# Minibinder interactions with a Paramecium transmembrane protein

The target was a transmembrane protein from Paramecium, possibly a single domain of it.

Target sequence: MSQSDNQIVNPSGCFIFLQAKKMIDPADDEQYSAIQKTFFSTSITVGLFSFLLARFYELGKYKFMIPNRLMFYVVAVGGPSITHAFYRTNDLTNFISQMDQKYYEQYKALSQQ

Starting binder: NKKGTKKSLLKKIKKIIIESLKEFIEILKKFLDGFSDHLDDIKEWIAEYFVKNGVDYRIMVFFWQFFNAPEFLEEFVEDLEKLLEELEKQ

A model of the two together, with the target as the first chain:
């Protein structure tokens, strides 16, 4: 094992790797899934509201001010949804960094096999 | 106040919401249909790329969730279909 030590240099690899091997505490996996659900549910909900607003704007008297319908919806829906998703990424980042610290020694022991 | 105009406006708004919700659900379903069976291989390559190129940790975590999306989108689509059903009962 002298030359080909573990090539994973990102701490988030520890948790995700062990999760894929089903070697993490089910309580941690459940908490991760709950945070993921919040990330997707709130981001898509923002997208839905933005889509409805864009739809009402297009049906209003200002629709002649929409030169490219596709770009209008991409910006009007994608902008708010992606911005919100970046905000929610902080929750995921904080949790994953805690889990990487928690599982790092277990990962090192496994990778030395 | 004679409320025929208000009731007609509310009915028109509800129709627009229902049709928009149907369209949004179809967009989500088309997005779900686009996911590849090779996501695991793509995930590992993207994670390695982000680490080697010094991409912000939050940006990496954000794009990682993109490849986990199908499970959560399916549940969300089911919830939206229930909402649509409730709206159409009125």
């Amino acid at each position: 094992m002298s030359q080909s030590d573990n090539q994973i240099v990102n701490p988030s690899g520890c948790f995700i790797f062990l999760q894929a091997k089903k070697m993490i505490d089910p309580a941690d996996d459940e908490q991760y899934s709950a945070i993921q659900k919040t990330f997707f549910s709130t981001s898509i909900t923002v997208g839905l509201f933005s889509f409805l607003l864009a739809r009402f704007y297009e049906l209003g008297k200002y629709k002649f001010m929409i030169p490219n319908r596709l770009m209008f919806y991409v910006v009007a829906v994608g902008g708010p949804s992606i911005t919100h998703a970046f905000y929610r990424t902080n929750d995921l980042t904080n949790f994953i960094s805690q889990m990487d610290q928690k599982y790092y020694e277990q990962y090192k022991a496994l990778s030395q096999q | 106040n004679k409320k025929g105009t208000k009731k007609s406006l509310l009915k028109k708004i509800k129709k627009i919401i229902i049709e928009s919700l149907k369209e949004f659900i179809e967009i989500l379903k088309k997005f779900l249909d686009g996911f590849s069976d090779h996501l695991d291989d793509i995930k590992e390559w993207i994670a390695e790329y982000f680490v080697k190129n010094g991409v912000d940790y939050r940006i990496m975590v954000f794009f990682w969730q993109f490849f986990n999306a199908p499970e959560f989108l399916e549940e969300f689509v089911e919830d939206l279909e229930k909402l649509l059903e409730e709206l159409e009962k009125q």

All structures were predicted, and each effect came from comparing computed interface scores, not from measurement.

## Helix 3, and helix 1 near target F56

The first variant, R58L+F62Y, scored far below the starting sequence. On binder helix 3, F62 had rested against target F39, A85, F86 and T89, whereas tyrosine reached only T89, and L58 merely grazed target T93, where arginine had packed. A hydroxyl may have suited this largely nonpolar pocket poorly, though either mutation could have caused the drop.

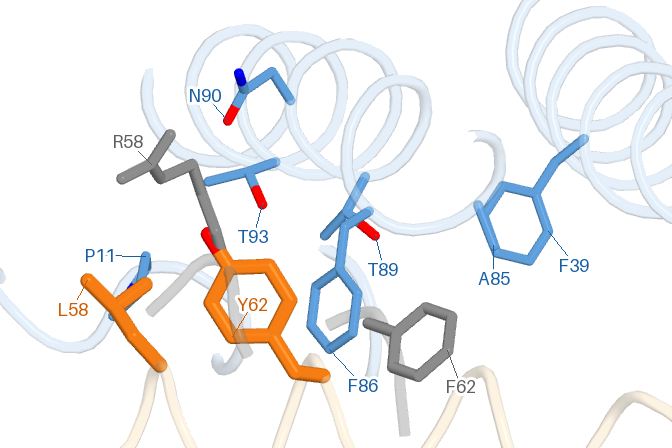
Binder F62Y and R58L beside target F39, A85, F86, T89 and T93, with old side chains in gray, new ones in orange and target residues in blue. Only one of the repeated predictions is pictured each time, with dashes for its possible hydrogen bonds; a bond that most other predictions lack is treated as absent in the text.

With I16R+A69G, the modelled interaction got weaker. R16 on binder helix 1 still lay against target F56 and L59 and hydrogen-bonded to the backbone of target R55, but it brought like charges together. On helix 3, glycine lacked the methyl group that had met target F40. Both repulsion and lost packing were plausible costs.

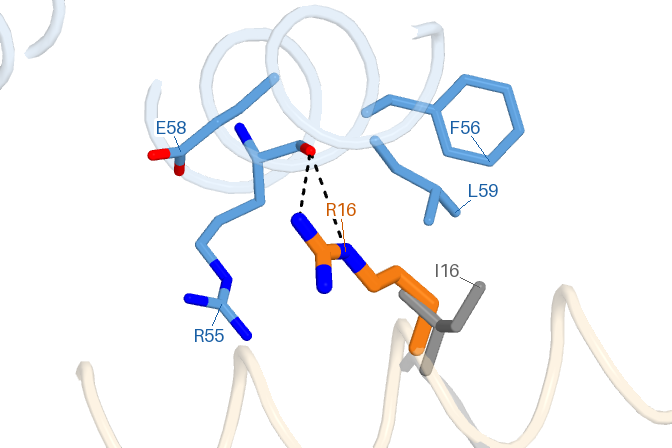
Binder I16R with target R55, F56, E58 and L59.

Q65V+F76L scored far below the starting sequence. Binder Q65 had hydrogen-bonded to target Y32 and Q36 amid F39, F40 and L92, while binder F76 had covered target S41 and I44. Valine's side chain cannot form such bonds, but the variant could not be placed reliably on the target, leaving its contacts unknown.

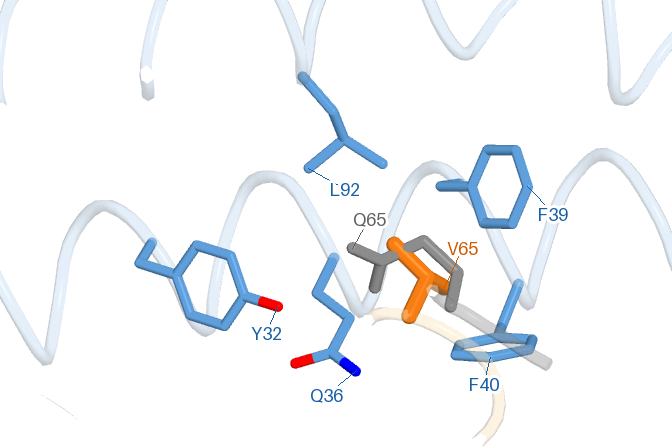
Binder Q65V with target Y32, Q36, F39, F40 and L92.

## Helix 3 along target F86 and F40

V51R+Y57K+R58K scored above the starting sequence and replaced it as the parent sequence. Binder K57 formed a salt bridge with target D100, where tyrosine had offered a hydrogen bond, and also bonded to target S97. Binder K58 left target T93 to lie along F86 and T89, hydrogen-bonding to N90 and the F86 backbone. On binder helix 2, R51 newly reached target F17 and Y107. The added polar pairings probably helped, although no mutation was tested alone.

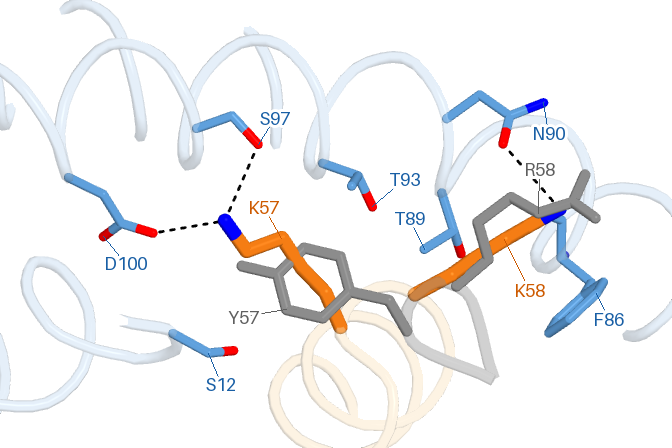
Binder Y57K and R58K with target F86, T89, N90, T93, S97 and D100.

F62L+F72Y weakened the modelled interaction relative to the new parent sequence. The smaller binder L62 held target F39 and F86 but lost A85. Binder Y72 kept the ring's contacts with target Q36, K37 and F40 and added a hydrogen bond to Q36. An underfilled pocket around position 62 may have outweighed that gain.

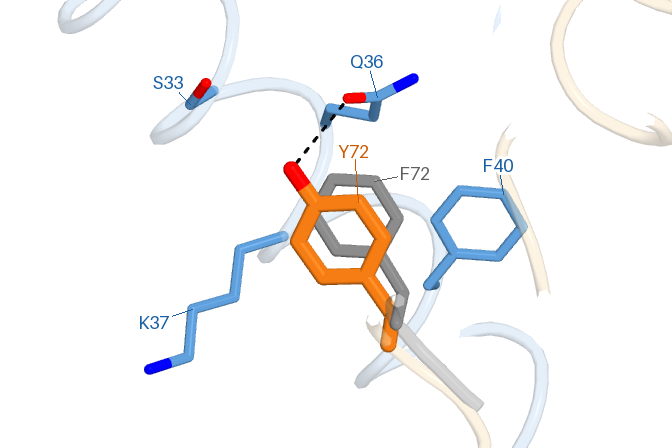
Binder F72Y with target S33, Q36, K37 and F40.

The variant L21A+V55E+F62R fell far below the parent sequence. Binder R62 gave up target F39, A85 and F86 for T89, the shortened A21 hardly reached target L48, and E55 in a binder loop only brushed target S12. The binder also shifted on the target, perhaps because hydrophobic contacts had been stripped from helices 1 and 3 at once.

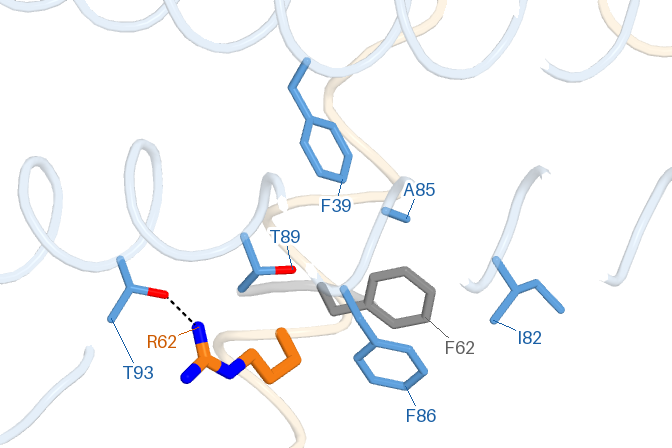
Binder F62R with target F39, I82, A85, F86 and T89.

## The target helix from I44 to L59

G54N+F76Y made the modelled interaction stronger, and both mutations joined the parent sequence. Binder Y76 preserved the packing against target S41 and I44 while hydrogen-bonding to the side chain and backbone of target T45. Binder loop position 54 had no lasting target contact before or after, so the new hydroxyl was the likelier cause, though an effect on the loop remained possible.

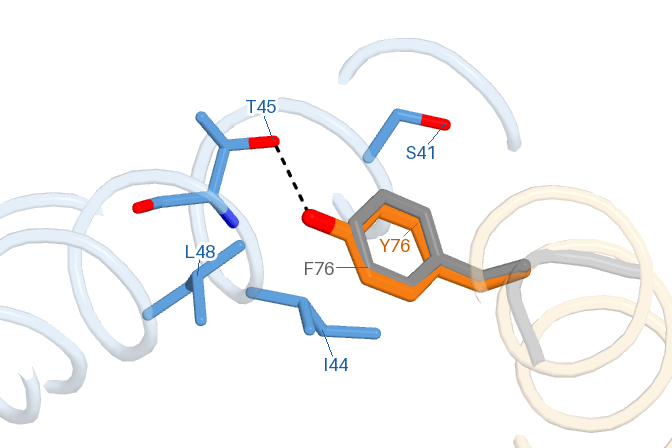
Binder F76Y with target S41, I44, T45 and L48.

F24M+I27V scored far below this updated parent sequence. On binder helix 1, F24 had spanned target I44, G47, L48 and F51, but methionine retained only L48. Binder V27 fell short of target F51, and binder Y76 lost its bond to the T45 backbone. Target G47, having no side chain, probably left a hollow that a broad ring filled well.

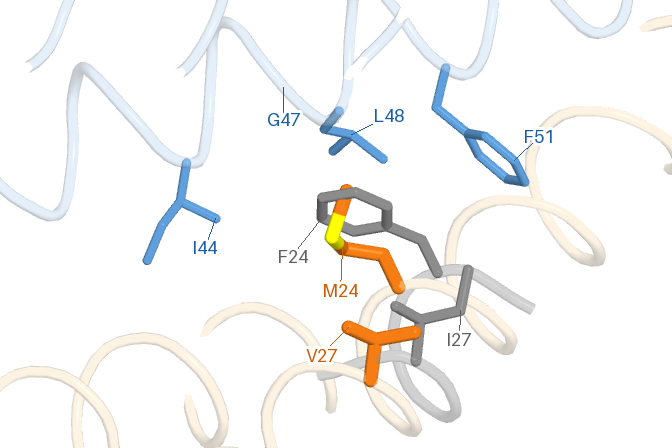
Binder F24M and I27V with target I44, G47, L48 and F51.

I16T+D56P left the modelled interaction about as strong as before and was not carried forward. Binder T16 kept target F56 but let go of L59, suggesting that the latter contact mattered little. Binder loop position 56 made no persistent target contact as either residue.

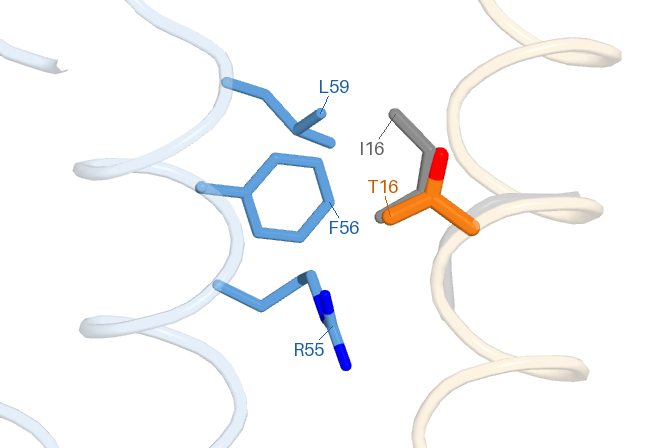
Binder I16T with target R55, F56 and L59.

## The patches around target T93 and R55

K57L+V61F scored below the parent sequence. Binder L57 touched only target P11, forfeiting the salt bridge to D100 and the hydrogen bond to S97. The bulkier binder F61 kept target L92 but traded T89 and I96 for S12 and T93. Lost charge pairing, a poorer fit or both could have been responsible.

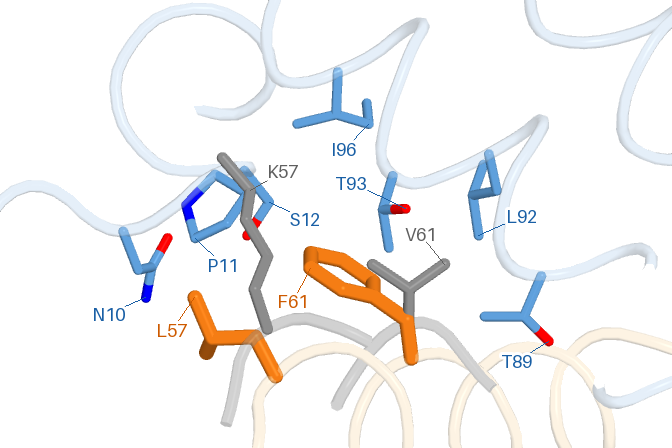
Binder V61F and K57L with target P11, S12, T89, L92, T93 and I96.

E23D+K43R+E85A scored about level with the parent sequence, which was retained. Although shorter, binder D23 still met target F51 and formed the salt bridge to R55, so either acid appeared to serve. Binder positions 43 and 85 had no regular partners on the target.

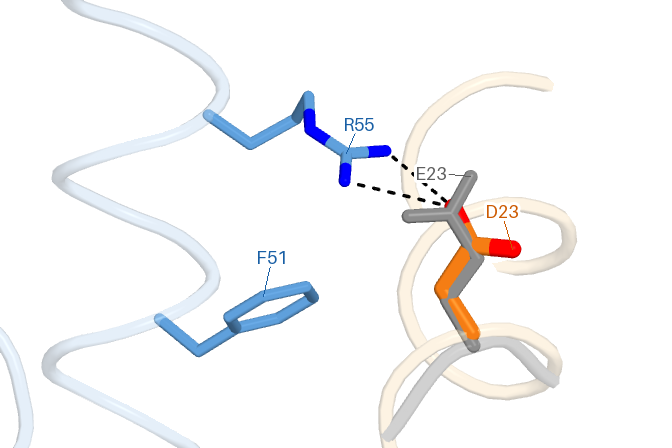
Binder E23D with target F51 and R55.

Under I16D+R51I+V61K, the modelled interaction became much weaker. Charges replaced binder I16, which had lain against target F56 and L59, and binder V61, which had nestled among target T89, L92 and I96. Burying charge on such surfaces is generally costly, but no dependable arrangement of the complex emerged to support that explanation.

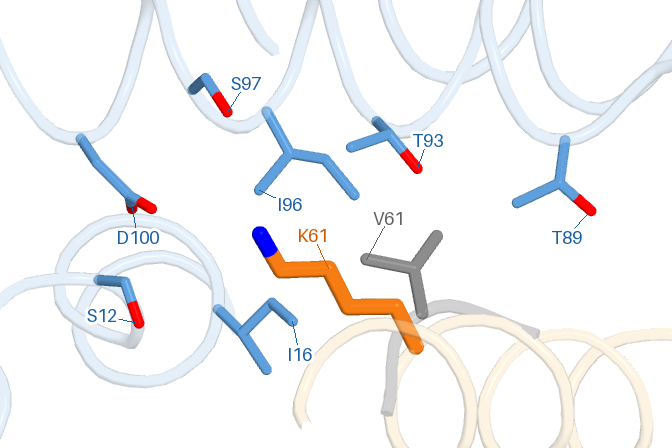
Binder V61K with target S12, I16, T89, T93 and I96.

I13V+E23D made no appreciable difference, and the parent sequence stayed. Binder D23 again preserved the contacts with target F51 and R55. Binder V13 settled against target F56 and binder S20 gained a hydrogen bond to target R55, showing that extra contacts did not always raise the score.

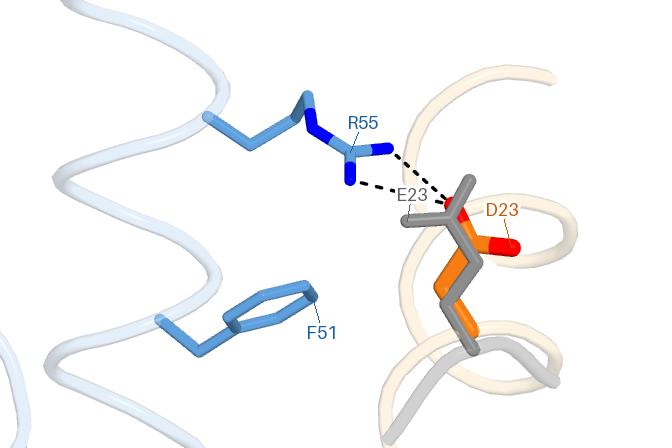
Binder E23D beside target F51 and R55.

The variant E23W+K58W+F72W scored far below the parent sequence. Binder W23 touched more of the target but sacrificed the salt bridge to R55, and binder W58 kept its bond to target N90 while losing that to the F86 backbone. Binder W72 exchanged target Q36 for S41, and the nearby salt bridge from binder E75 to target K37 disappeared. The added bulk apparently failed to repay the disrupted polar pairs, even with binder E19 now pairing with target R55.

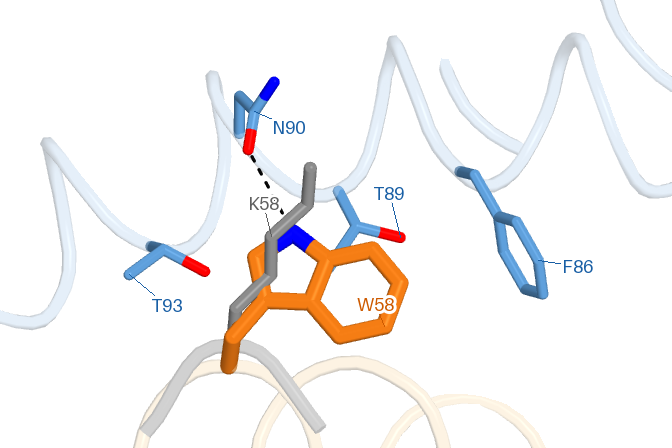
Binder K58W with target F86, T89, N90 and T93.

The modelled interaction got weaker with L21H+V61I. Binder H21 still touched target L48, but set a more polar group against that leucine. Binder I61 swapped target L92 for T93, which binder K57 no longer reached, and binder Y76 lost its bond to the target T45 backbone. These small rearrangements did not single out a cause.

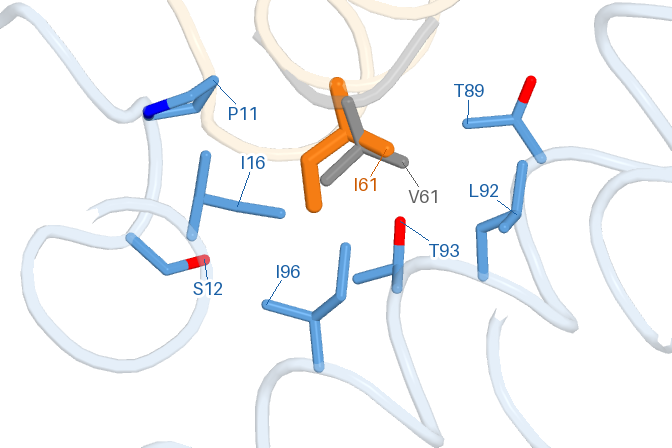
Binder V61I with target T89, L92, T93 and I96.

I16T+K43R roughly matched the parent sequence and was not adopted. Binder T16 once more held target F56 without L59, binder I13 also leaned on F56, and binder R43 found no stable partner on the target. A small, uncharged residue again seemed acceptable at position 16.

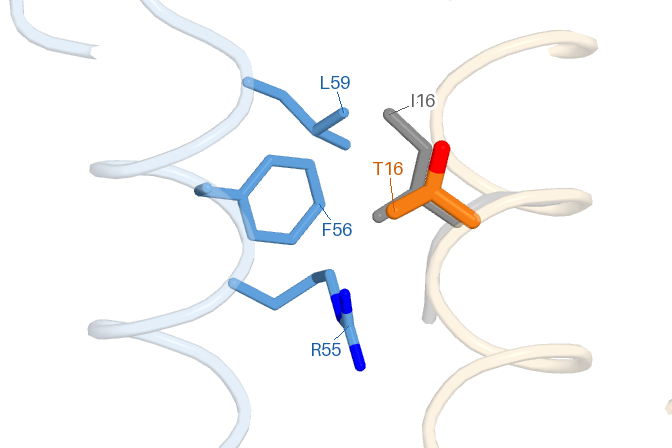
Binder I16T beside target R55, F56 and L59.

## The sites around target Q36 and G47

L21Y+F24W+Q65N scored far below the parent sequence. Binder Y21 and W24 kept their predecessors' contacts, with W24 adding target V77. The shorter binder N65 still hydrogen-bonded to target Y32 and Q36 but no longer reached F40 or L92. Glutamine's length may have mattered, yet the contacts explained so large a drop only in part.

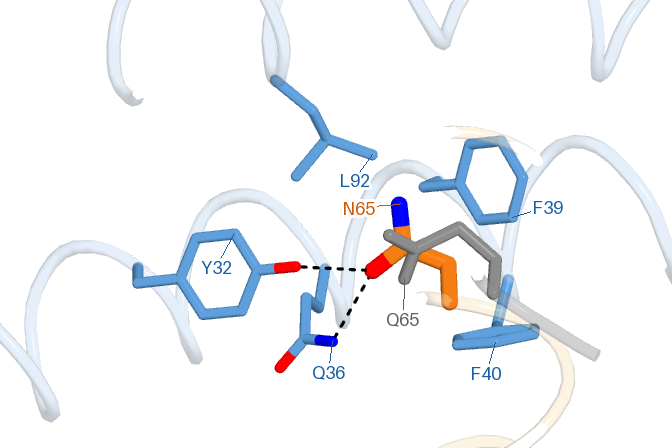
Binder Q65N with target Y32, Q36, F39, F40 and L92.

I27Y+Q65I+F72K greatly weakened the modelled interaction. Binder I65 lost the side-chain hydrogen bonds to target Y32 and Q36, bonding to Q36 only through backbone. Binder K72 withdrew from target F40 and from K37, whose charge may have repelled it, and binder Y27 lost hold of target F51. Any of these losses could have contributed.

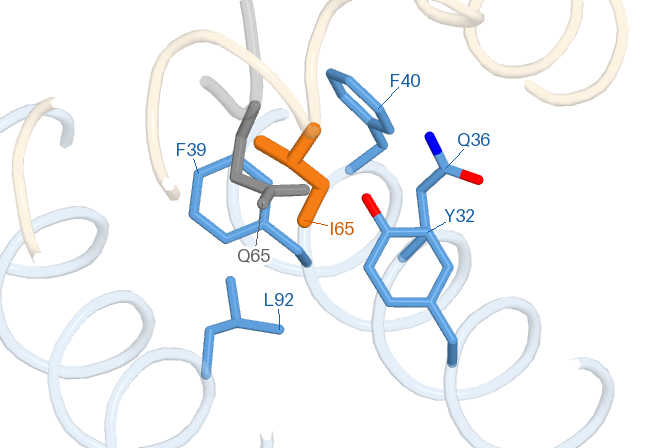
Binder Q65I with target Y32, Q36, F39, F40 and L92.

F24L+E44Y+N68L came out far below the parent sequence. Like methionine earlier, binder L24 retained target L48 but lost I44, G47 and F51. Binder Y44 and L68 made no sustained target contact, and their predecessors had made little or none, pointing to the missing ring at position 24 as the likeliest cause.

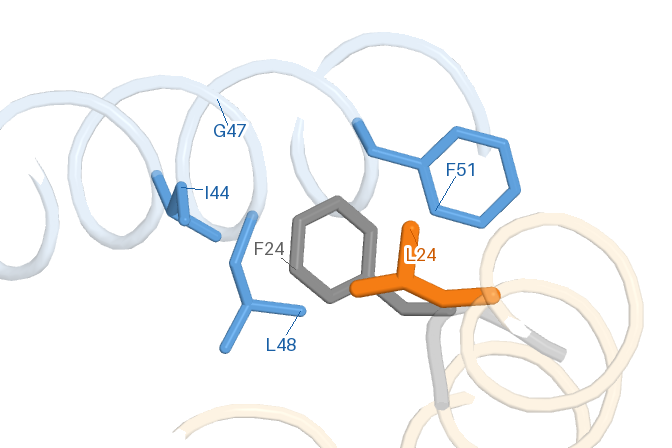
Binder F24L with target I44, G47, L48 and F51.

## The whole interface

The best design carried V51R+G54N+Y57K+R58K+F76Y. It scored far above the starting sequence, and its interface was predicted with confidence.

Final binder: NKKGTKKSLLKKIKKIIIESLKEFIEILKKFLDGFSDHLDDIKEWIAEYFRKNNVDKKIMVFFWQFFNAPEFLEEYVEDLEKLLEELEKQ

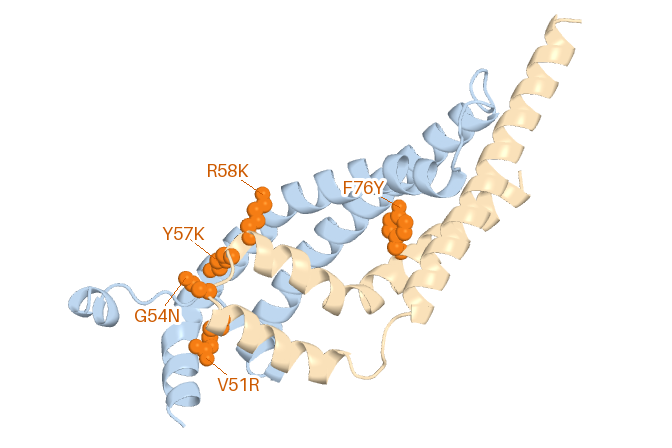
The final complex, with the target in pale blue, the binder in pale orange and side chains that differ from the start as orange spheres.

The predictions favored a hydrophobic face on binder helices 1 and 3, supported by specific polar pairs. At its core, they preferred phenylalanine at 24 over target I44, G47, L48 and F51, phenylalanine at 62 against target F39, A85 and F86, and glutamine at 65, which combined packing with hydrogen bonds to target Y32 and Q36. The binder's aliphatic L21 and I27, compact V61 and aromatic F72 completed that face.

Around it, the favored binder residues were lysine at 57 for target D100 and S97, lysine at 58 for target N90 and the F86 backbone, tyrosine at 76 for target T45, and either acid at 23 for target R55. Position 16 accepted isoleucine or threonine.

The predictions disfavored variants that put charge at binder positions 16, 61, 62 or 72, replaced F24, F62 or Q65 even with similar residues, enlarged V61, or traded polar pairs for bulk. Because every variant combined mutations, these preferences for individual positions remained inferences.